The target is a response regulator from Cystobacterineae.

Target sequence: MGPVLIVDDEFGIVEAVRDLLSDEGYRTATALNGRDALERMRQERPSMILLDYMMPVLNGPGVLESMQKDPALRDVPVVMMSASPPDFWQHLPCAGFLPKPFDIEQLLDVVRRMIGPPPLTH

Starting nanobody binder, numbered sequentially along the chain: EVQLVESGGGLVQPGGSLRLSCAASGFTFRWYQMGWFRQAPGQEREFVAGINVLGTNADYSDSARGRFTISRDNAKNTVYLQMNSLKPEDTGVYFCAAERIVPSIDISTFKYWGQGTQVTVSS

Computed backbone of the complex, before any changes:
Amino acid sequence: MGPVLIVDDEFGIVEAVRDLLSDEGYRTATALNGRDALERMRQERPSMILLDYMMPVLNGPGVLESMQKDPALRDVPVVMMSASPPDFWQHLPCAGFLPKPFDIEQLLDVVRRMIGPPPLTH
Amino acid sequence: EVQLVESGGGLVQPGGSLRLSCAASGFTFRWYQMGWFRQAPGQEREFVAGINVLGTNADYSDSARGRFTISRDNAKNTVYLQMNSLKPEDTGVYFCAAERIVPSIDISTFKYWGQGTQVTVSS
């Protein structure tokens, strides 16, 4: 199972989400802007992406557009993270939404429903 | 215009099988998780089965687990419910539903619903 890729320009958010998901047993990868996110996707295909809407360099919609054009990436499920109302997002080519601010239970619920439970360690 | 159209319901004897289909149009099917719900006479609508956007994870109610299988075909914009070992308790109207993933899952979070298909299990 590929990593959960966490994309947000706020380092504190990226670090907190990485730590929470890693503690639950998910593999994770991180990026602080859309350009780095696309580079990491080419290096290793993620199982899903948590993608911030507002980022410098290449924003969330720009990342989605680039993914739709790549057959290897266009079916990777994306959950958008944003403080904006859900109606504003409904036209986007993504599989889910995680409103900011969110708590631990909301994050884990979305990830588990998107890709299932973390891999078992033996 | 969003549409979910269920088919495959009918009258069947106990122990029999049915396969329900739900054809989706008017939205991008591959971005939505899909669910089957049912409503028996005199009861509230209840969850039966759900499947994630990739078709890799499925959840079942206790009554459905082991007897029913949900599946999806993203190329055909269709979700299925294979129902085996049917019992009179399975009688009801079966609804297909779709939502994008958001925190919290309950019946009020499903945005799109079909009109339902009748399943009747009797001798």

All structures and binding outcomes here were predicted by computation, and none was measured at the bench.

## Step 1: I101L and K111L

Both swaps fell in the binder's CDR3 loop. I101 had made backbone hydrogen bonds with target A95 and F97 and rested against V110, R113 and M114, while binder K111 had only grazed target Q90. The variant was predicted to bind about as tightly as the starting design, which remained the current lead.

L101 kept the same partners, L111 stayed peripheral, and binder R100 lost its contact with target A95. The paired test could not separate the effects of the swaps.

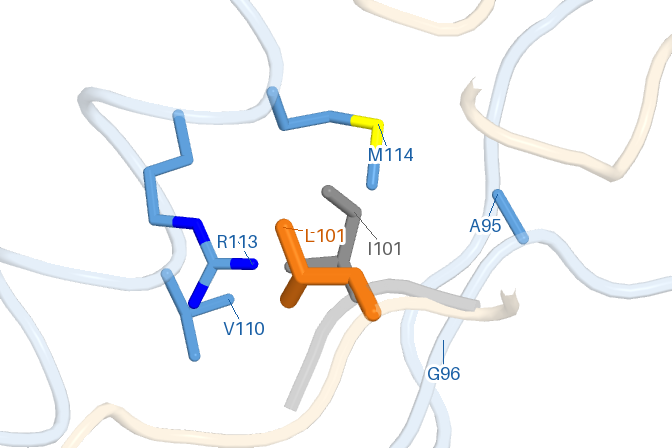
I101L near target A95, V110, R113 and M114, with the old side chain gray, the new one orange and target residues blue. The close-ups each come from a single predicted structure, whose polar contacts are dashed; the text counts only contacts that most of the models share.

## Step 2: R30K and R100K

Binder R30, in CDR1, had hydrogen-bonded to target Q68 and formed a salt bridge with D75. Binder R100, in CDR3, had bonded to the target backbone at Q90, L92 and C94 and leaned on Q90, A95 and F97. After both became lysine, the binder was predicted to bind tighter, and the pair was carried forward.

K30 kept only the salt bridge. K100 kept the backbone bonds, with its packing reduced to A95. Binder W31 gained contact with target D75 and V76, and binder K111 with target Q90. The slimmer lysines may have let their neighbours settle while preserving positive charge, but neither could be credited alone.

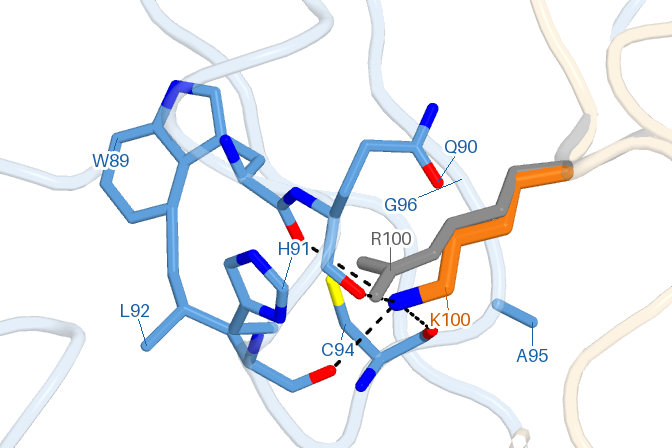
R100K among target Q90, L92, C94 and A95.

## Step 3: N52E

Binder N52, in CDR2, had hydrogen-bonded to the backbone of target M114. Compared with the current lead, N52E was predicted to reduce affinity and was dropped.

E52 lay against target R113 without that bond, and binder W31 lost touch with target V76. Asparagine can donate a hydrogen bond to a backbone carbonyl and charged glutamate cannot, which probably accounted for the decline.

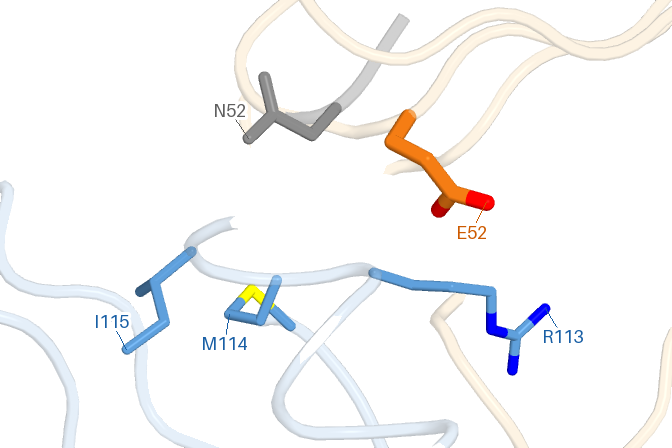
N52E beside target R113, M114 and I115.

## Step 4: K111L

In the current lead, binder K111 rested against target Q90. Taken alone, K111L left the modelled strength of the interaction about the same, and lysine stayed.

L111 only brushed Q90, suggesting that neither this contact nor the charge contributed much.

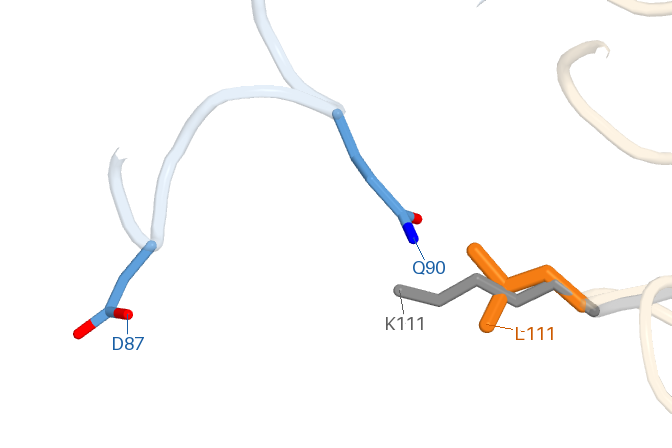
K111L near target D87 and Q90.

## Step 5: W31Y

Tyrosine replaced binder W31, a CDR1 residue that had spread across target D75, V76, P77, P93, C94 and A95. The computed outcome for binding was essentially no change, so tryptophan was retained.

Y31 covered just P93 and C94 but added a hydrogen bond to target Q68, and binder K100 picked up packing against target Q90. These gains may have offset the smaller ring.

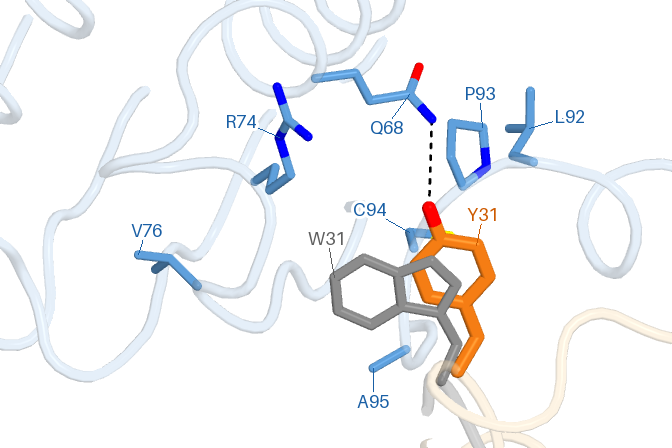
W31Y with target Q68, V76, P93, C94 and A95.

## Step 6: N57T

Binder N57, in CDR2, had sat against target G116. The complex with the N57T variant was predicted to be about as tight as that with the current lead, and the swap was not kept.

T57 made only glancing contact with target I115, G116 and P117. One small polar side chain apparently served about as well as the other.

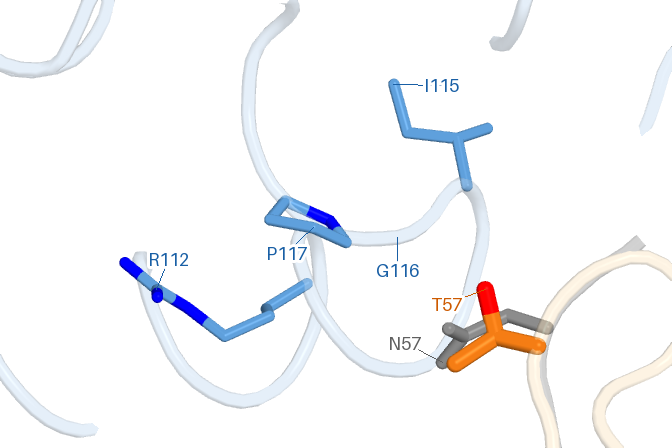
N57T alongside target I115, G116 and P117.

## Step 7: P103W

Binder P103, in CDR3, had nestled between L98 and P99 on a target strand and Q106 and V110 on a target helix. After P103W, the binder was expected to bind more loosely, so proline stayed.

W103 touched target P99, E105, Q106 and D109, giving up L98 and V110. The large ring probably fitted the hydrophobic recess poorly and settled on more polar surface. Proline's restraint on the loop was also gone.

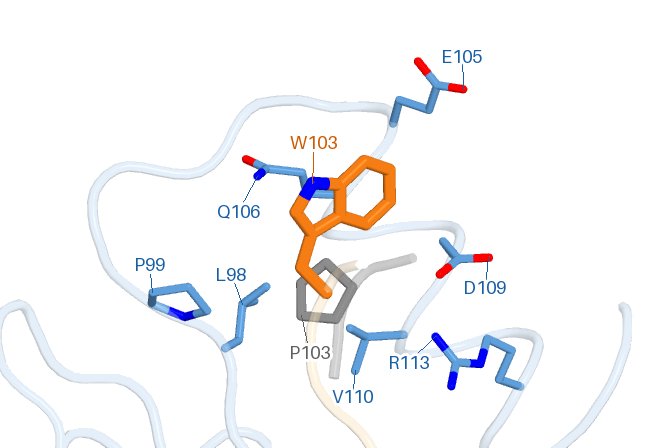
P103W with target L98, P99, E105, Q106, D109 and V110.

## Step 8: I101L

This swap was now tried alone. Binder I101 still paired with the backbone of target A95 and F97, its side chain against helix residues V110, R113 and M114. Relative to the current lead, I101L was predicted to enhance affinity and was adopted.

L101 had the same partners. Binder N57 gained a hydrogen bond to the backbone of target R112, and binder K111 eased away from target Q90. Leucine branches farther from the backbone and may have suited the helix better here. The contacts did not explain the contrast with step 1, where binder positions 30, 100 and 111 all differed.

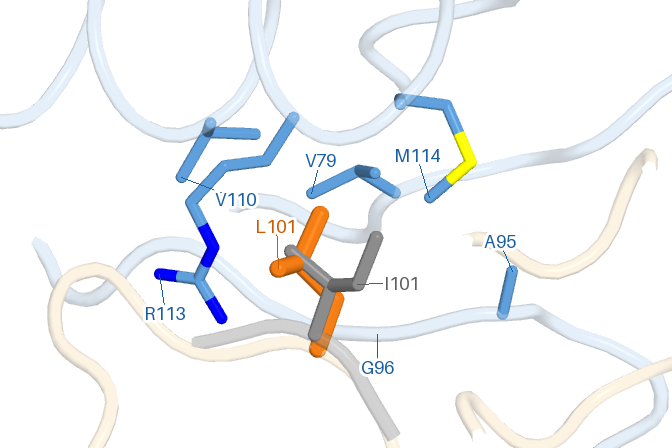
I101L among target V79, A95, V110, R113 and M114.

## Step 9: N57V

Binder N57 now bonded to the backbone of target R112 as well as touching G116. The point to note about N57V was that it strengthened the predicted interaction, and it joined the current lead.

V57 traded those contacts for packing against target I115. Since the similarly shaped threonine had made no difference in an earlier background, the benefit plausibly came from a fully nonpolar side chain meeting the isoleucine.

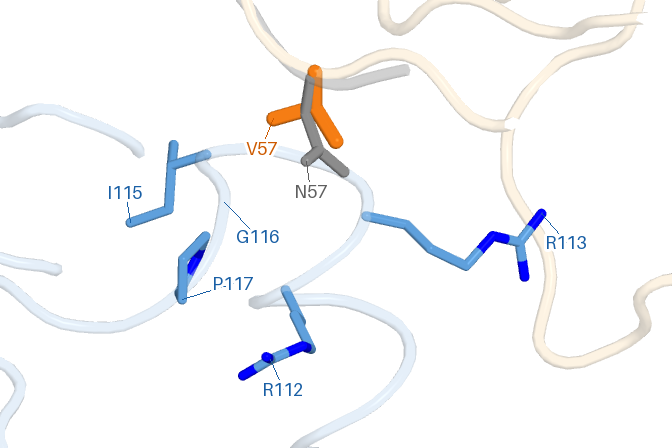
N57V beside target R112, I115 and G116.

## Step 10: L101V

Valine replaced binder L101, which had lain against target V110, R113 and M114 while bonding to the A95 and F97 backbone. The result was a decline in computed binding, and leucine was kept.

V101 preserved all those partners, but target Q90 lost its packing with binder K100 and a hydrogen bond with binder K111. The shorter side chain may have filled the site less snugly and shifted the loop.

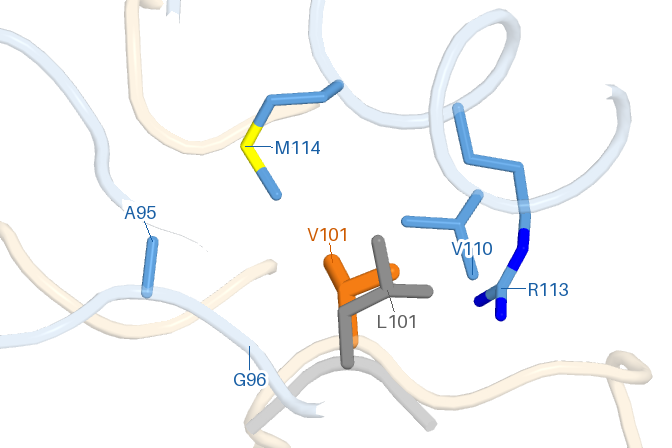
L101V facing target A95, V110, R113 and M114.

## Step 11: P103L

Binder P103 still occupied its place among target L98, P99, Q106 and V110. The P103L variant was predicted to bind far less tightly than the current lead and was set aside.

L103 gained a backbone hydrogen bond with target F97 but packed only against P99 and Q106. Target R113 also lost a salt bridge with binder E99 and a hydrogen bond to the backbone of binder V102. Leucine, like tryptophan, surrendered L98 and V110, suggesting that proline's compact, rigid ring mattered more than hydrophobicity alone.

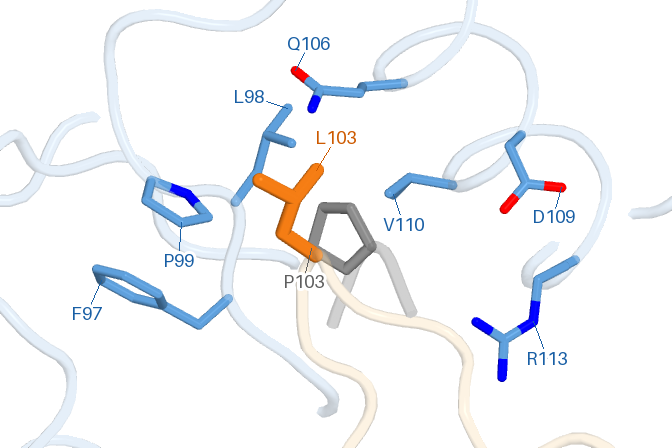
P103L with target F97, L98, P99, Q106 and V110.

## Step 12: L101W

This swap put a much larger residue where binder L101 had met target V110, R113 and M114. After L101W, the binder was expected to bind much as before, and leucine remained.

W101 kept those contacts and the backbone pairing, added packing against target F97 and L98, and hydrogen-bonded to D109. Binder N52 gained a bond to the backbone of target R113. However, R113 lost its links to binder E99 and V102, and binder P103 lost target V110. The gains and losses seemed to cancel.

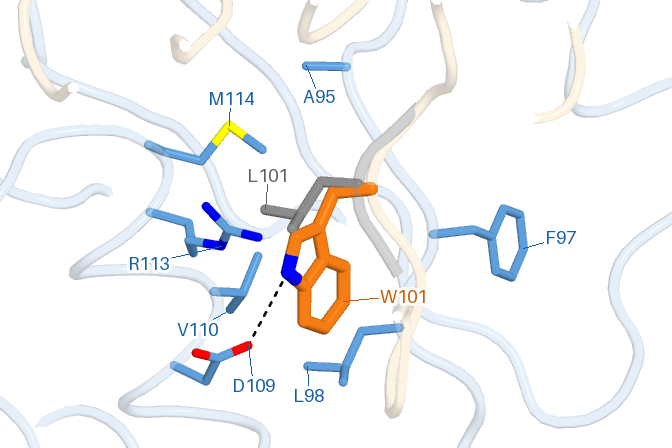
L101W among target F97, L98, D109, V110, R113 and M114.

## Step 13: Q33Y

Binder Q33, in CDR1, had scarcely reached target R113. Against the current lead, Q33Y was predicted to enhance affinity greatly, and it was carried forward.

Y33 lay against R113, which also gained packing from binder V57 and a backbone hydrogen bond with binder N52. Binder Y32 bonded to the backbone of target Q90, although binder K111 lost its bond to Q90 and binder K100 its contact with target A95. An aromatic ring offers arginine a broad face and possible cation–π attraction, which may have helped seat the neighbouring loops.

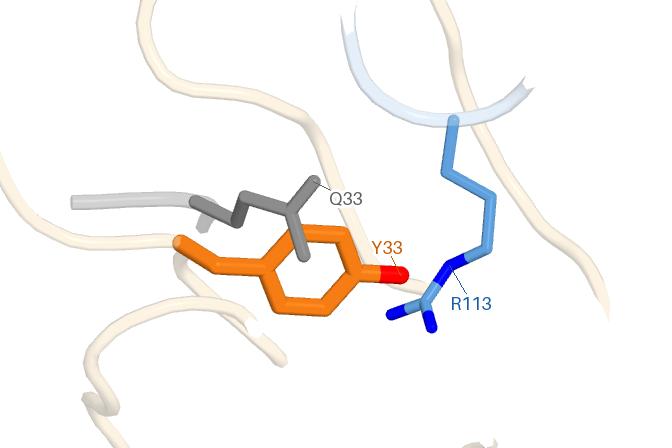
Q33Y next to target R113.

## Step 14: L101F

Binder L101 had continued to bridge the backbone of target A95 and F97 and the helix bearing V110, R113 and M114. What stood out about L101F was how sharply it weakened the modelled interaction. It was discarded.

F101 lost the backbone pairing and merely skimmed target W89, G96, F97 and R113. Binder K100 shifted its packing from target F97 to W89 and C94, and binder V102 lost its bond to R113. The ring probably dislodged this stretch of CDR3. Size alone was no explanation, since tryptophan had been tolerated, albeit before Y33 was present.

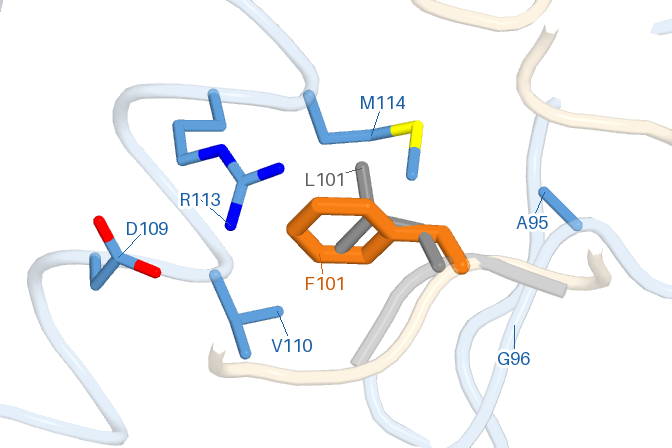
L101F near target A95, G96, V110, R113 and M114.

## Step 15: Y33N and P103W

The binder was changed at both Y33, which had rested on target R113, and P103, which had contacted target L98, P99, Q106 and V110. The predicted outcome was a steep decline in binding, and neither swap was kept.

N33 hardly reached R113, and W103 retained only P99 and Q106. Binder D59 lost its salt bridge and packing with R113, while binder K100 moved from target F97 to W89. P103W had already been unfavorable alone, and removing the tyrosine likely added to the cost, though Y33N was not tested separately.

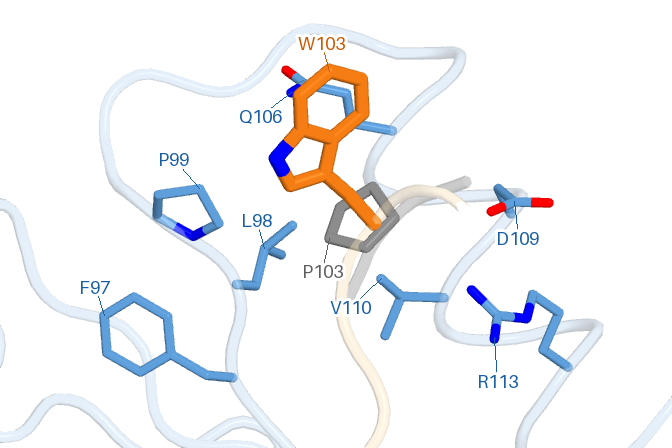
P103W beside target L98, P99, Q106 and V110.

## Step 16: K100M

Binder K100 had hydrogen-bonded to the target backbone at Q90, L92 and C94 and lain along Q90 and F97. The complex with the K100M variant was predicted to be far looser than that with the current lead, so lysine stayed.

M100 touched Q90 and C94 but made none of those bonds. Binder K111 gained a bond to target Q90, while binder Y32 lost its own and binder D59 lost packing against target R113. Methionine has similar reach but no charged donor group, so the backbone carbonyls were probably left without a partner.

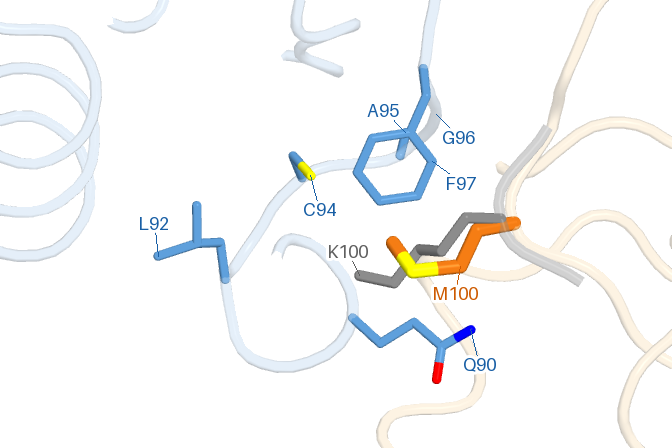
K100M among target Q90, L92, C94 and F97.

## The resulting design

The best design came from step 13 and carried R30K, Q33Y, N57V, R100K and I101L. It was predicted to bind far better than the start, with a confidently modelled interface.

Final sequence: EVQLVESGGGLVQPGGSLRLSCAASGFTFKWYYMGWFRQAPGQEREFVAGINVLGTVADYSDSARGRFTISRDNAKNTVYLQMNSLKPEDTGVYFCAAEKLVPSIDISTFKYWGQGTQVTVSS

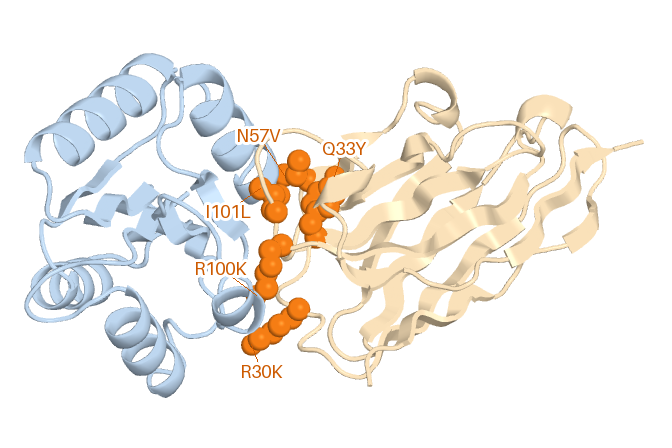
The whole final complex, with the target pale blue, the binder pale orange and side chains that differ from the start as orange spheres.

## What the predictions favored

The predictions favored a CDR3 fitted against the target's exposed backbone and adjacent helix. Binder position 100 called for a positively charged donor to the backbone of target Q90, L92 and C94. Leucine at binder 101 packed against the helix while preserving backbone pairing with target A95 and F97, and tryptophan did about as well where tested. Proline at binder 103 best suited target L98 and V110.

Around that core, the models preferred tyrosine at binder 33 against target R113, a neutral donor at binder 52 for the backbone of target M114, and a small nonpolar residue at binder 57 beside target I115. A positive residue at binder 30 maintained the salt bridge with target D75, while binder 31 tolerated tyrosine and 111 tolerated leucine.

The predictions argued against giving the binder methionine at 100, valine or phenylalanine at 101, a bulkier residue at 103 or glutamate at 52, and against giving up the ring at 33.